The starting design was a 72-residue minibinder, modelled against an ACT domain-containing protein from Xanthobacteraceae. It laid a short strand alongside a strand of the target and rested its first helix across that strand and a neighbouring helix. All structures and binding effects described here were predicted by computation, and none was measured in the laboratory.

Target sequence: MAYRLRLEVHGVEAAIRALDLLHRLDVAMLELETARRDDGFLVHLSYEATGQDAARHIAVRIGQIVGVKTVELVPFPPRDDALPPAAAPTAALSARC

Starting design: NRASRNSNLVLRASFTAFRSDDKEDAREFQKAALPAFKKYLKKMANGELDLEEFQREMTEIVRIFRERRRRR

Folding the sequences together gives this model.
Amino acid sequence: MAYRLRLEVHGVEAAIRALDLLHRLDVAMLELETARRDDGFLVHLSYEATGQDAARHIAVRIGQIVGVKTVELVPFPPRDDALPPAAAPTAALSARC
Amino acid sequence: NRASRNSNLVLRASFTAFRSDDKEDAREFQKAALPAFKKYLKKMANGELDLEEFQREMTEIVRIFRERRRRR
């Protein structure tokens, strides 16, 4: 099952700690988005978990990281990631002025 | 303007296109791609992000892993 977190962090170090935690837990990450905000960073992170309880446990662990302001498990509508083609990961960039 | 506006950018990576039935391949890709993504997050935070460099590095990692699949 795929799940998505919305994180607000004070600095990039907290975002990096969250990614490191998921990697140490052997969590398959699907999509990562990071945008600068006036008072920190907004991170959207999609990942696989065996169920909602497991996904919420991961969210709780991330919420305990120093520098994480908020963590929220958000609705994750199905995407076409159930059978991805052998295409490369994309670096998607959007500019805001 | 420069090639990038570091303070207003959204840095995004998708790993779903590499997801396969071979979990070892997916883990190895994540091991290679995640440090690169973290490096460019730090550059974004410092106002030093070069979007073309980020895109080239991510594309190179993907190319290497596509080559490994083909040789199977």
């Amino acid at each position: 099952m795929a799940y998505r977190l919305r994180l607000e962090v004070h600095g990039v170090e907290a975002a990096i700690r969250a990614l490191d935690l998921l990697h140490r837990l052997d969590v398959a990450m699907l999509e990562l988005e990071t945008a600068r905000r006036d008072d920190g960073f907004l991170v959207h992170l999609s990942y696989e978990a065996t169920g909602q309880d497991a996904a919420r446990h991961i969210a709780v662990r991330i919420g305990q990281i120093v520098g994480v302001k908020t963590v929220e498990l958000v609705p994750f509508p199905p995407r076409d990631d159930a059978l991805p083609p052998a295409a490369a990961p994309t670096a998607a960039l959007s500019a805001r002025c | 303007n420069r090639a990038s506006r570091n303070s207003n950018l959204v840095l995004r990576a998708s790993f779903t296109a590499f997801r396969s039935d071979d979990k070892e391949d997916a883990r190895e890709f994540q091991k290679a791609a995640l440090p690169a993504f973290k490096k460019y997050l730090k550059k974004m935070a410092n106002g030093e992000l070069d979007l073309e460099e980020f895109q080239r590095e991510m594309t190179e990692i993907v190319r290497i892993f596509r080559e490994r699949r083909r040789r199977r």

Binder Leu11, Ala13 and Phe15 formed backbone hydrogen bonds with target Thr34, Leu32 and Leu30, respectively. Along the binder's first helix, Leu34, Phe37, Leu41, Met44 and Ala45 covered a largely nonpolar surface, while Arg27 and Lys38 made salt bridges with target Asp26 and Asp20. The target's C-terminal tail lay against the binder's strand, adjoining loops and second helix. Each variant was built on and compared with the best design so far, called the reference.

## K42R and Q55R

Following K42R and Q55R, predicted binding to the target was enhanced. In the binder's first helix, Lys42 had rested against target Ile16. Arginine kept that contact and added a salt bridge to target Glu13, plausibly through the reach of its broad guanidinium group. In the second helix, binder Gln55 had lacked a steady partner, and Arg55 only grazed target Ala91. The pose also shifted, so the gain could not be assigned to the new bridge alone. Both edits were carried forward.

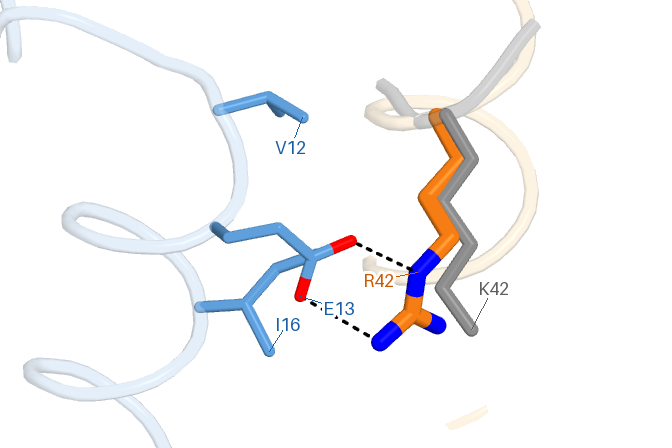
K42R beside target Val12, Glu13 and Ile16, with the old side chain in gray, the new one in orange and target residues in blue. In every panel, a dashed line is a polar contact in that particular model; the text counts only contacts that most of the models share.

## S7D and K38H

The S7D and K38H variant looked, in the model, like neither a better nor a worse binder than the reference. Binder His38 stayed against target Ile16 and replaced the lysine's salt bridge to target Asp20 with a hydrogen bond. In the binder's opening loop, Asp7 lost the serine's faint contact with target Arg36. A polar partner for target Asp20 may have been sufficient. Neither edit was kept.

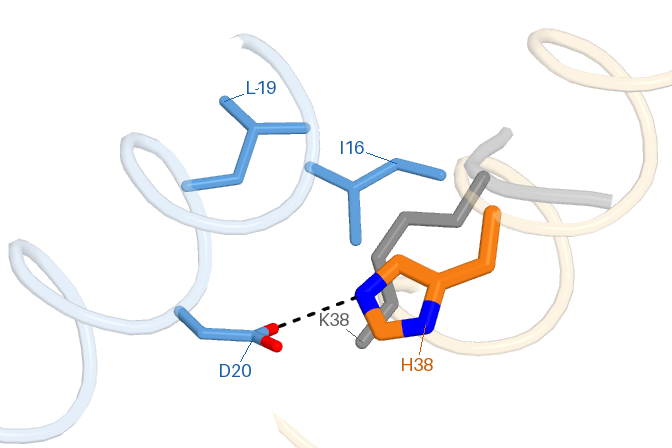
K38H beside target Ile16, Leu19 and Asp20.

## L9T and V10I

L9T with V10I was a predicted loss for binding. Just ahead of the binder's strand, Leu9 had touched target Pro89 and Val10 had bonded to its backbone. Binder Thr9 instead paired with the backbone of target Arg36, while Ile10 left target Glu33 for Ala35, Leu83 and Pro84. The new contacts apparently did not repay those given up, and the reference stood.

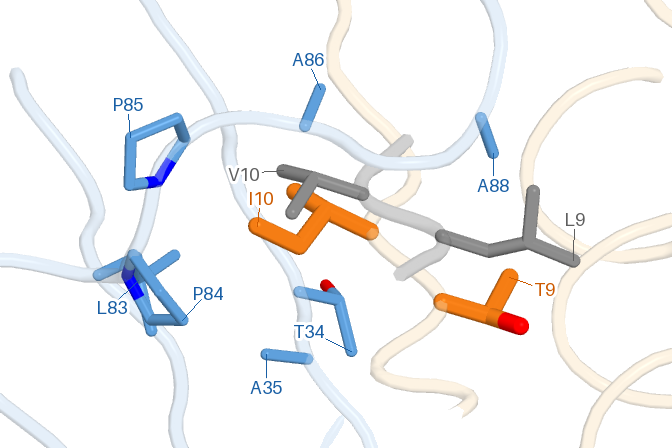
V10I and L9T with target Thr34, Ala35, Leu83, Pro84 and nearby tail residues.

## L11E and R42A

Relative to the reference, L11E and R42A made the predicted interaction far weaker. The variant could not be placed reliably on the target, so its contacts were unknown. Binder Leu11 had paired with the backbone of target Thr34, and a charge there may have disturbed the strand pairing. Alanine at binder position 42 also lacked the charge and length with which arginine had engaged target Glu13 and Ile16. Either edit could have been responsible, and both were dropped.

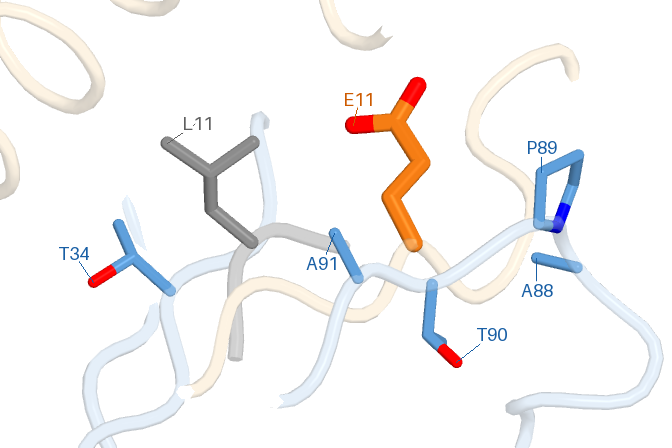
L11E, with the variant laid onto the earlier design's pose, near target Thr34 and Ala88 to Ala91.

## S14D and K31G

With S14D and K31G, computed binding improved. In the binder's strand, Ser14 had made a backbone hydrogen bond with target Leu93, whereas Asp14 sat close to the like charge of target Glu31, normally an unfavourable arrangement. Binder position 31 only brushed target His23, as either lysine or glycine. These local contacts did not explain the gain, although elsewhere binder Arg12 regained a salt bridge with target Glu33 and binder Gln30 settled against target His23. Both edits entered the reference.

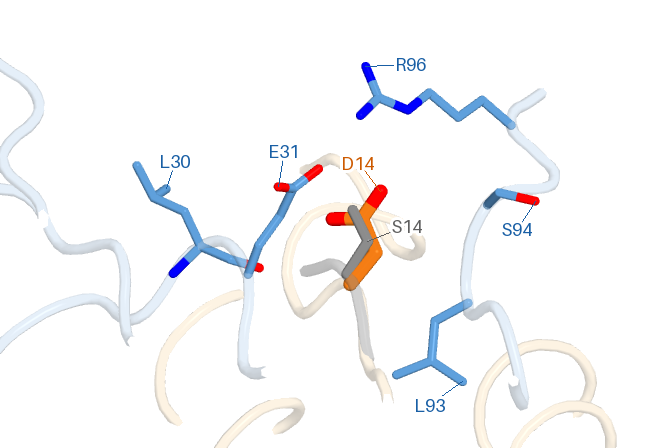
S14D among target Leu30, Glu31, Leu93, Ser94 and Arg96.

## R27Y and M44Q

The R27Y and M44Q variant was predicted to be a worse binder than the reference. Early in the binder's first helix, Tyr27 touched target Asp26 and Ala28 and bonded to the Asp26 backbone, but could not reproduce the arginine's salt bridge. At the helix's far end, Gln44 retained the methionine's contact with target Phe41 and hydrogen-bonded to target Thr34, while a backbone bond to target Arg36 disappeared. The lost charge pair was a plausible cause, though the edits were not separated. The variant was set aside.

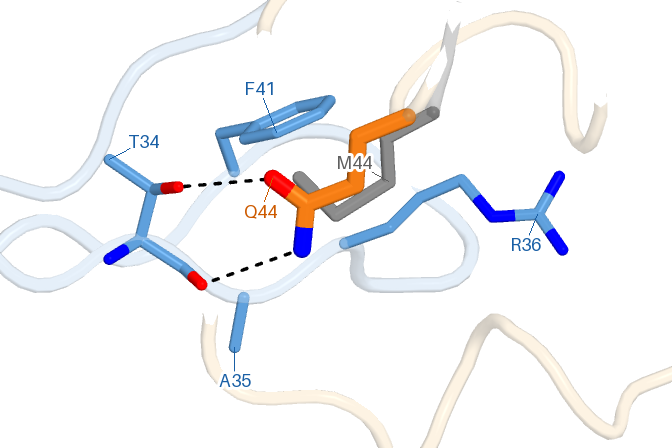
M44Q beside target Thr34, Ala35, Arg36 and Phe41.

## L11K and R66Q

L11K with R66Q was a large loss for modelled binding. Binder Lys11 lost the leucine's backbone bond to target Thr34 and merely skimmed the target strand as the pose shifted. In the second helix, binder Gln66 gave up only a marginal contact with target Arg96. Both charges at binder position 11 had now accompanied large losses, suggesting that a nonpolar side chain helped seat the strand. Neither edit was retained.

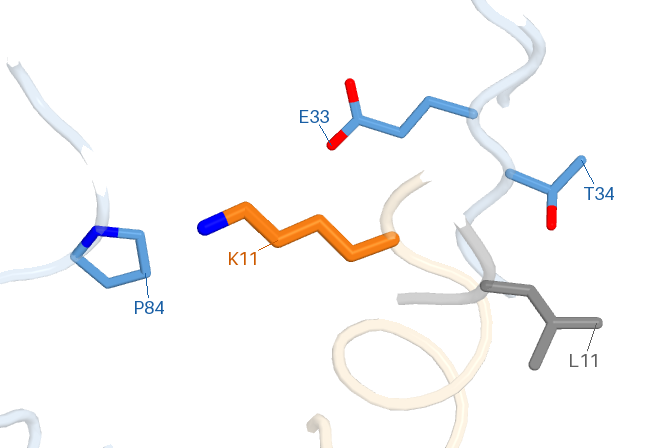
L11K near target Glu33, Thr34 and Pro84.

## D25L and M44Q

Relative to the reference, D25L and M44Q made the computed interaction stronger. Where binder Met44 had leaned on target Thr34, glutamine again hydrogen-bonded to that residue's side chain and backbone while staying against target Phe41. Its amide seemed suited to this partly polar site. Binder position 25 had no steady target contact before or after, although leucine, which favours helices more than aspartate does, may have helped indirectly. Both edits were adopted, and the result pointed to R27Y as the likelier liability in the earlier pairing.

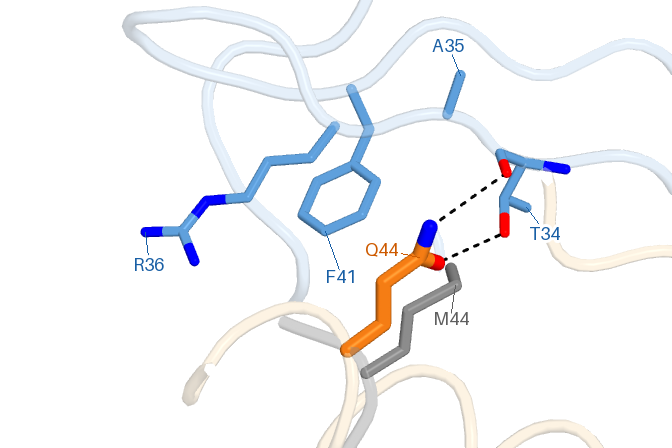
M44Q with target Thr34 to Arg36 and Phe41.

## S4E and R27Y

Following S4E and R27Y, predicted binding was reduced. Binder position 4, in the opening loop, had no lasting contact in either form. Binder Tyr27 lay against target His23 and Asp26 and bonded to the His23 backbone, but the arginine's salt bridge was again missing. An aromatic ring thus appeared a poor substitute for a positive charge beside this aspartate. The reference was unchanged.

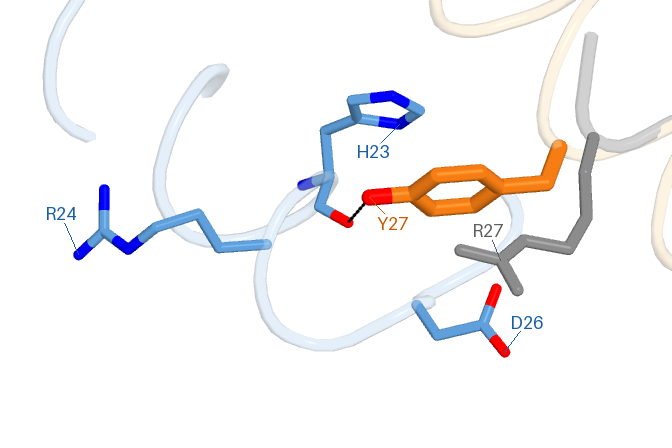
R27Y beside target His23, Arg24 and Asp26.

## N6Q and M58I

The N6Q and M58I variant was expected to bind about as well as the reference. Neither binder position, one in the opening loop and one in the second helix, held a steady target contact before or after. The pose shifted, with binder Phe15 trading target Leu32 for Leu19 and Glu31, but without evident net benefit. The edits were not carried forward.

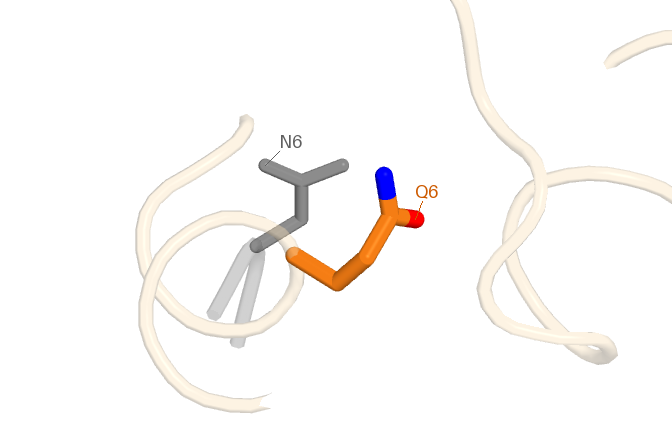
N6Q, with no target residue close enough to be drawn.

## G47L and R66K

G47L with R66K was binding-neutral in the prediction. In the loop after the binder's first helix, Leu47 rested on target Arg36, which glycine had scarcely reached. Binder position 66 had no steady partner as arginine or lysine. The pose moved, and the added contact at the rim brought no apparent advantage, so the reference was retained.

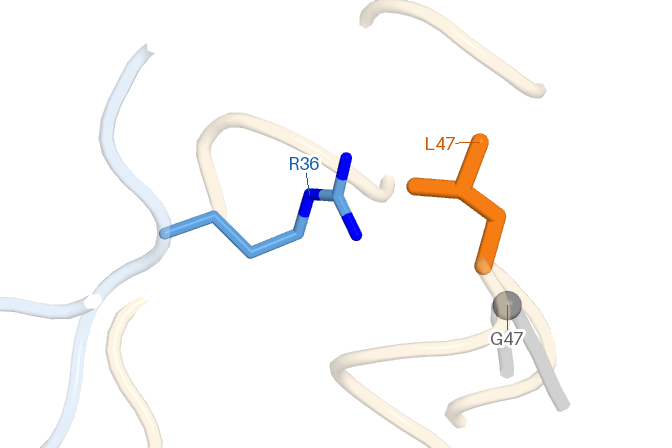
G47L beside target Arg36.

## R27Y and V62I

Compared with the reference, R27Y and V62I weakened the modelled interaction. Binder Tyr27 once more exchanged the salt bridge to target Asp26 for contacts with target His23. In the binder's second helix, neither Val62 nor Ile62 engaged the target steadily. The recurrence of a loss with a different companion edit strengthened the case for arginine, and both edits were discarded.

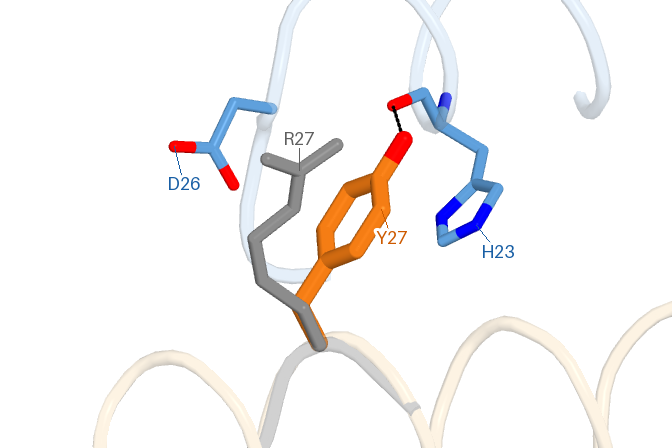
R27Y near target His23 and Asp26, with the old binder laid onto the new pose.

## A13V and R27Y

After A13V and R27Y, predicted binding was greatly reduced. Binder Val13 kept the alanine's backbone bond with target Leu32, and Tyr27 again lacked the bridge to target Asp26. The pose shifted, and binder Gln44 and Ala45 lost hydrogen bonds to the target's Thr34 backbone and Arg36, respectively. Because the loss exceeded those of the other R27Y variants, the branched valine may have added a penalty by altering how the binder sat. Neither edit was kept.

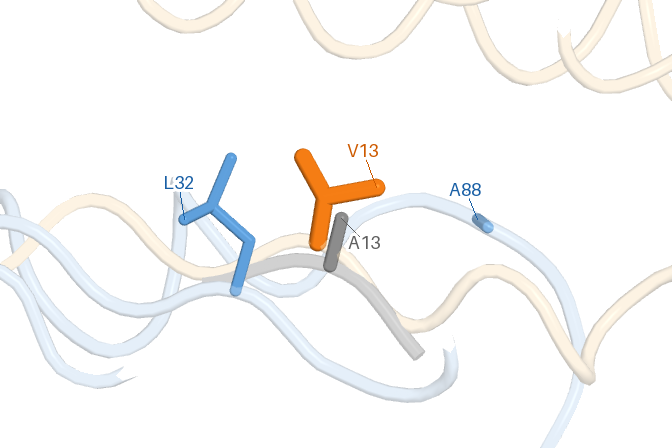
A13V near target Leu32 and Ala88.

## A13I and R42F

The A13I and R42F variant looked like a worse binder than the reference in the computation. Binder Ile13 preserved the backbone bond to target Leu32 and added side-chain contact, but binder Phe15 lost that same leucine as the pose moved. Binder Phe42 covered target Val12 and Ile16 at the cost of the salt bridge to target Glu13. Crowding at the strand, the missing charge or both could have outweighed the new nonpolar contacts. The reference stood.

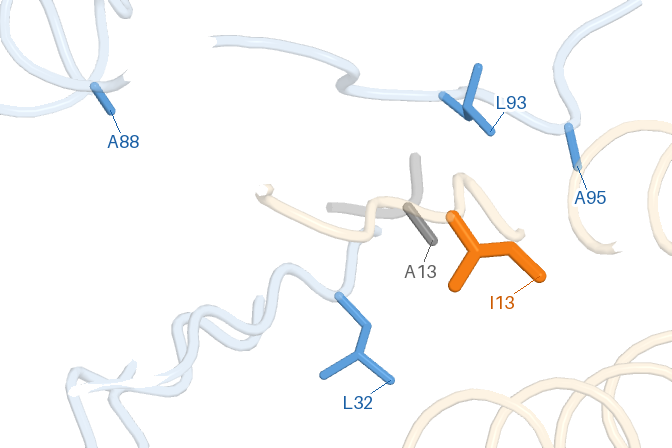
A13I among target Leu32, Ala88, Leu93 and Ala95.

## D14E and F15Y

D14E with F15Y was a large predicted loss for binding. In the reference, binder Asp14 only grazed target Leu30, whereas the longer glutamate brought its charge near target Glu31. Binder Tyr15 held on to target Met29 and Leu30 but lost Leu32, and in the shifted pose binder Leu34 and Leu41 also shed nonpolar contacts. Charge repulsion and a hydroxyl in a nonpolar site were both plausible causes. The edits were rejected.

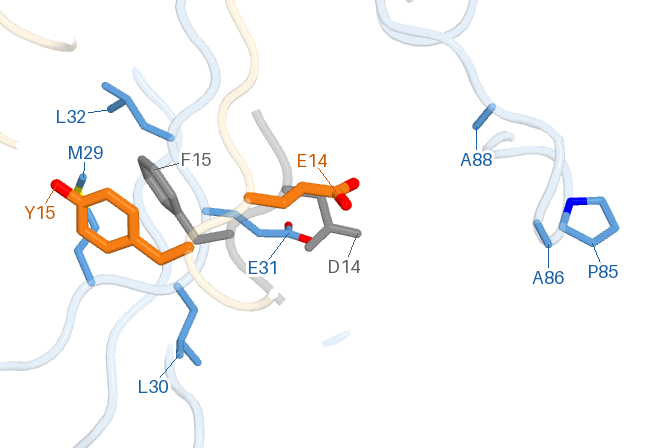
F15Y and D14E with target Met29 to Leu32, Pro85, Ala86 and Ala88.

## A13P and Q44G

Relative to the reference, A13P and Q44G made the expected interaction weaker. Binder Pro13 pressed against target Leu32 and retained a backbone bond to it, although proline has no amide hydrogen to donate. The pose shifted, and binder Phe15 again lost that leucine. Binder Gly44 made a backbone bond to target Arg36 but forfeited the glutamine's contacts with target Thr34 and Phe41. Either edit could have loosened the interface, and neither was adopted.

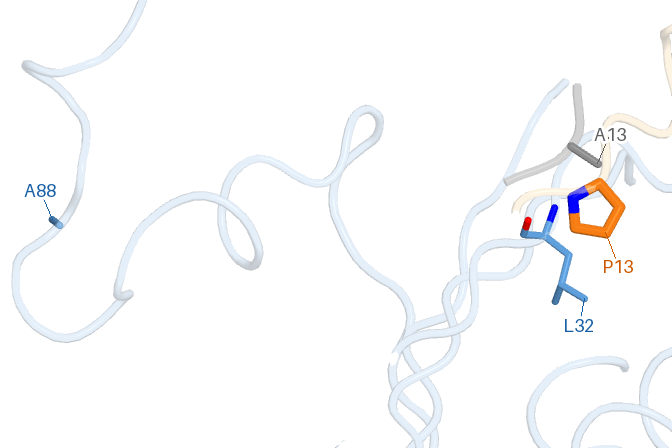
A13P near target Leu32 and Ala88.

## D14N and A17G

Following D14N and A17G, computed binding was reduced. Binder Asn14, like the aspartate, made only glancing contacts, now with target Leu30, Glu31 and Leu93, and binder position 17 had no steady partner in either form. The pose shifted and binder Phe15 left target Leu32. The edited residues' contacts did not explain the loss, although glycine may have made the loop after the strand more flexible. The reference was kept.

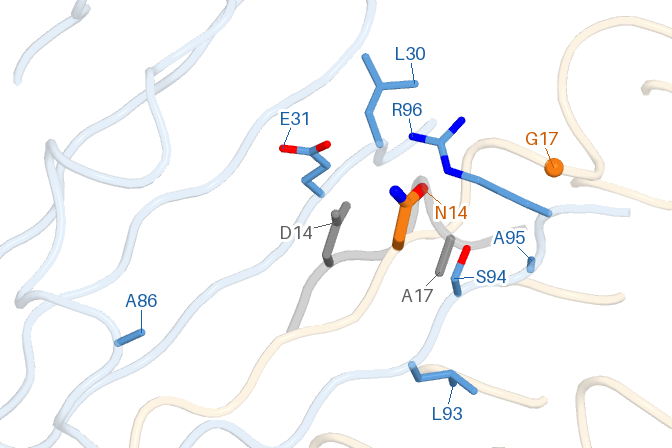
D14N and A17G with target Leu30, Glu31, Ala86 and Leu93 to Arg96.

## The resulting design and the target's preferences

The best design overall arose from the D25L and M44Q variant and carried S14D, D25L, K31G, K42R, M44Q and Q55R. It was predicted to bind far better than the starting design, and its interface was modelled with confidence.

Final design: NRASRNSNLVLRADFTAFRSDDKELAREFQGAALPAFKKYLRKQANGELDLEEFRREMTEIVRIFRERRRRR

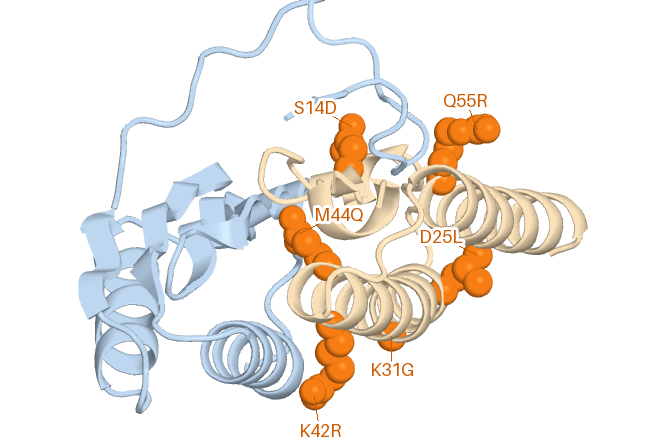
The whole final complex, with the target in pale blue, the binder in pale orange and side chains that differ from the start as orange spheres.

The predictions favoured a binder whose residues 11, 13 and 15 paired with the backbone of target Thr34, Leu32 and Leu30, with a nonpolar leucine at 11, a small alanine at 13 and phenylalanine at 15. Beside this strand, binder Leu34, Phe37, Leu41 and Ala45 supplied a nonpolar face for target Val12, Leu19, Met29, Leu32 and Phe41, although these binder positions were never varied. Binder Gln44 added an amide able to bond with target Thr34.

Around that core, the predictions favoured positive side chains facing the target's acids: binder Arg12 with Glu31 and Glu33, Arg27 with Asp26, Arg42 with Glu13, and Lys38 with Asp20, where histidine also seemed tolerated. Because edits came in pairs, preferences at single positions remained inferences. On that evidence, the binder changes to avoid were a charge at 11, a larger side chain or proline at 13, glutamate at 14 together with tyrosine at 15, an uncharged residue at 42 and, most repeatedly, tyrosine in place of Arg27.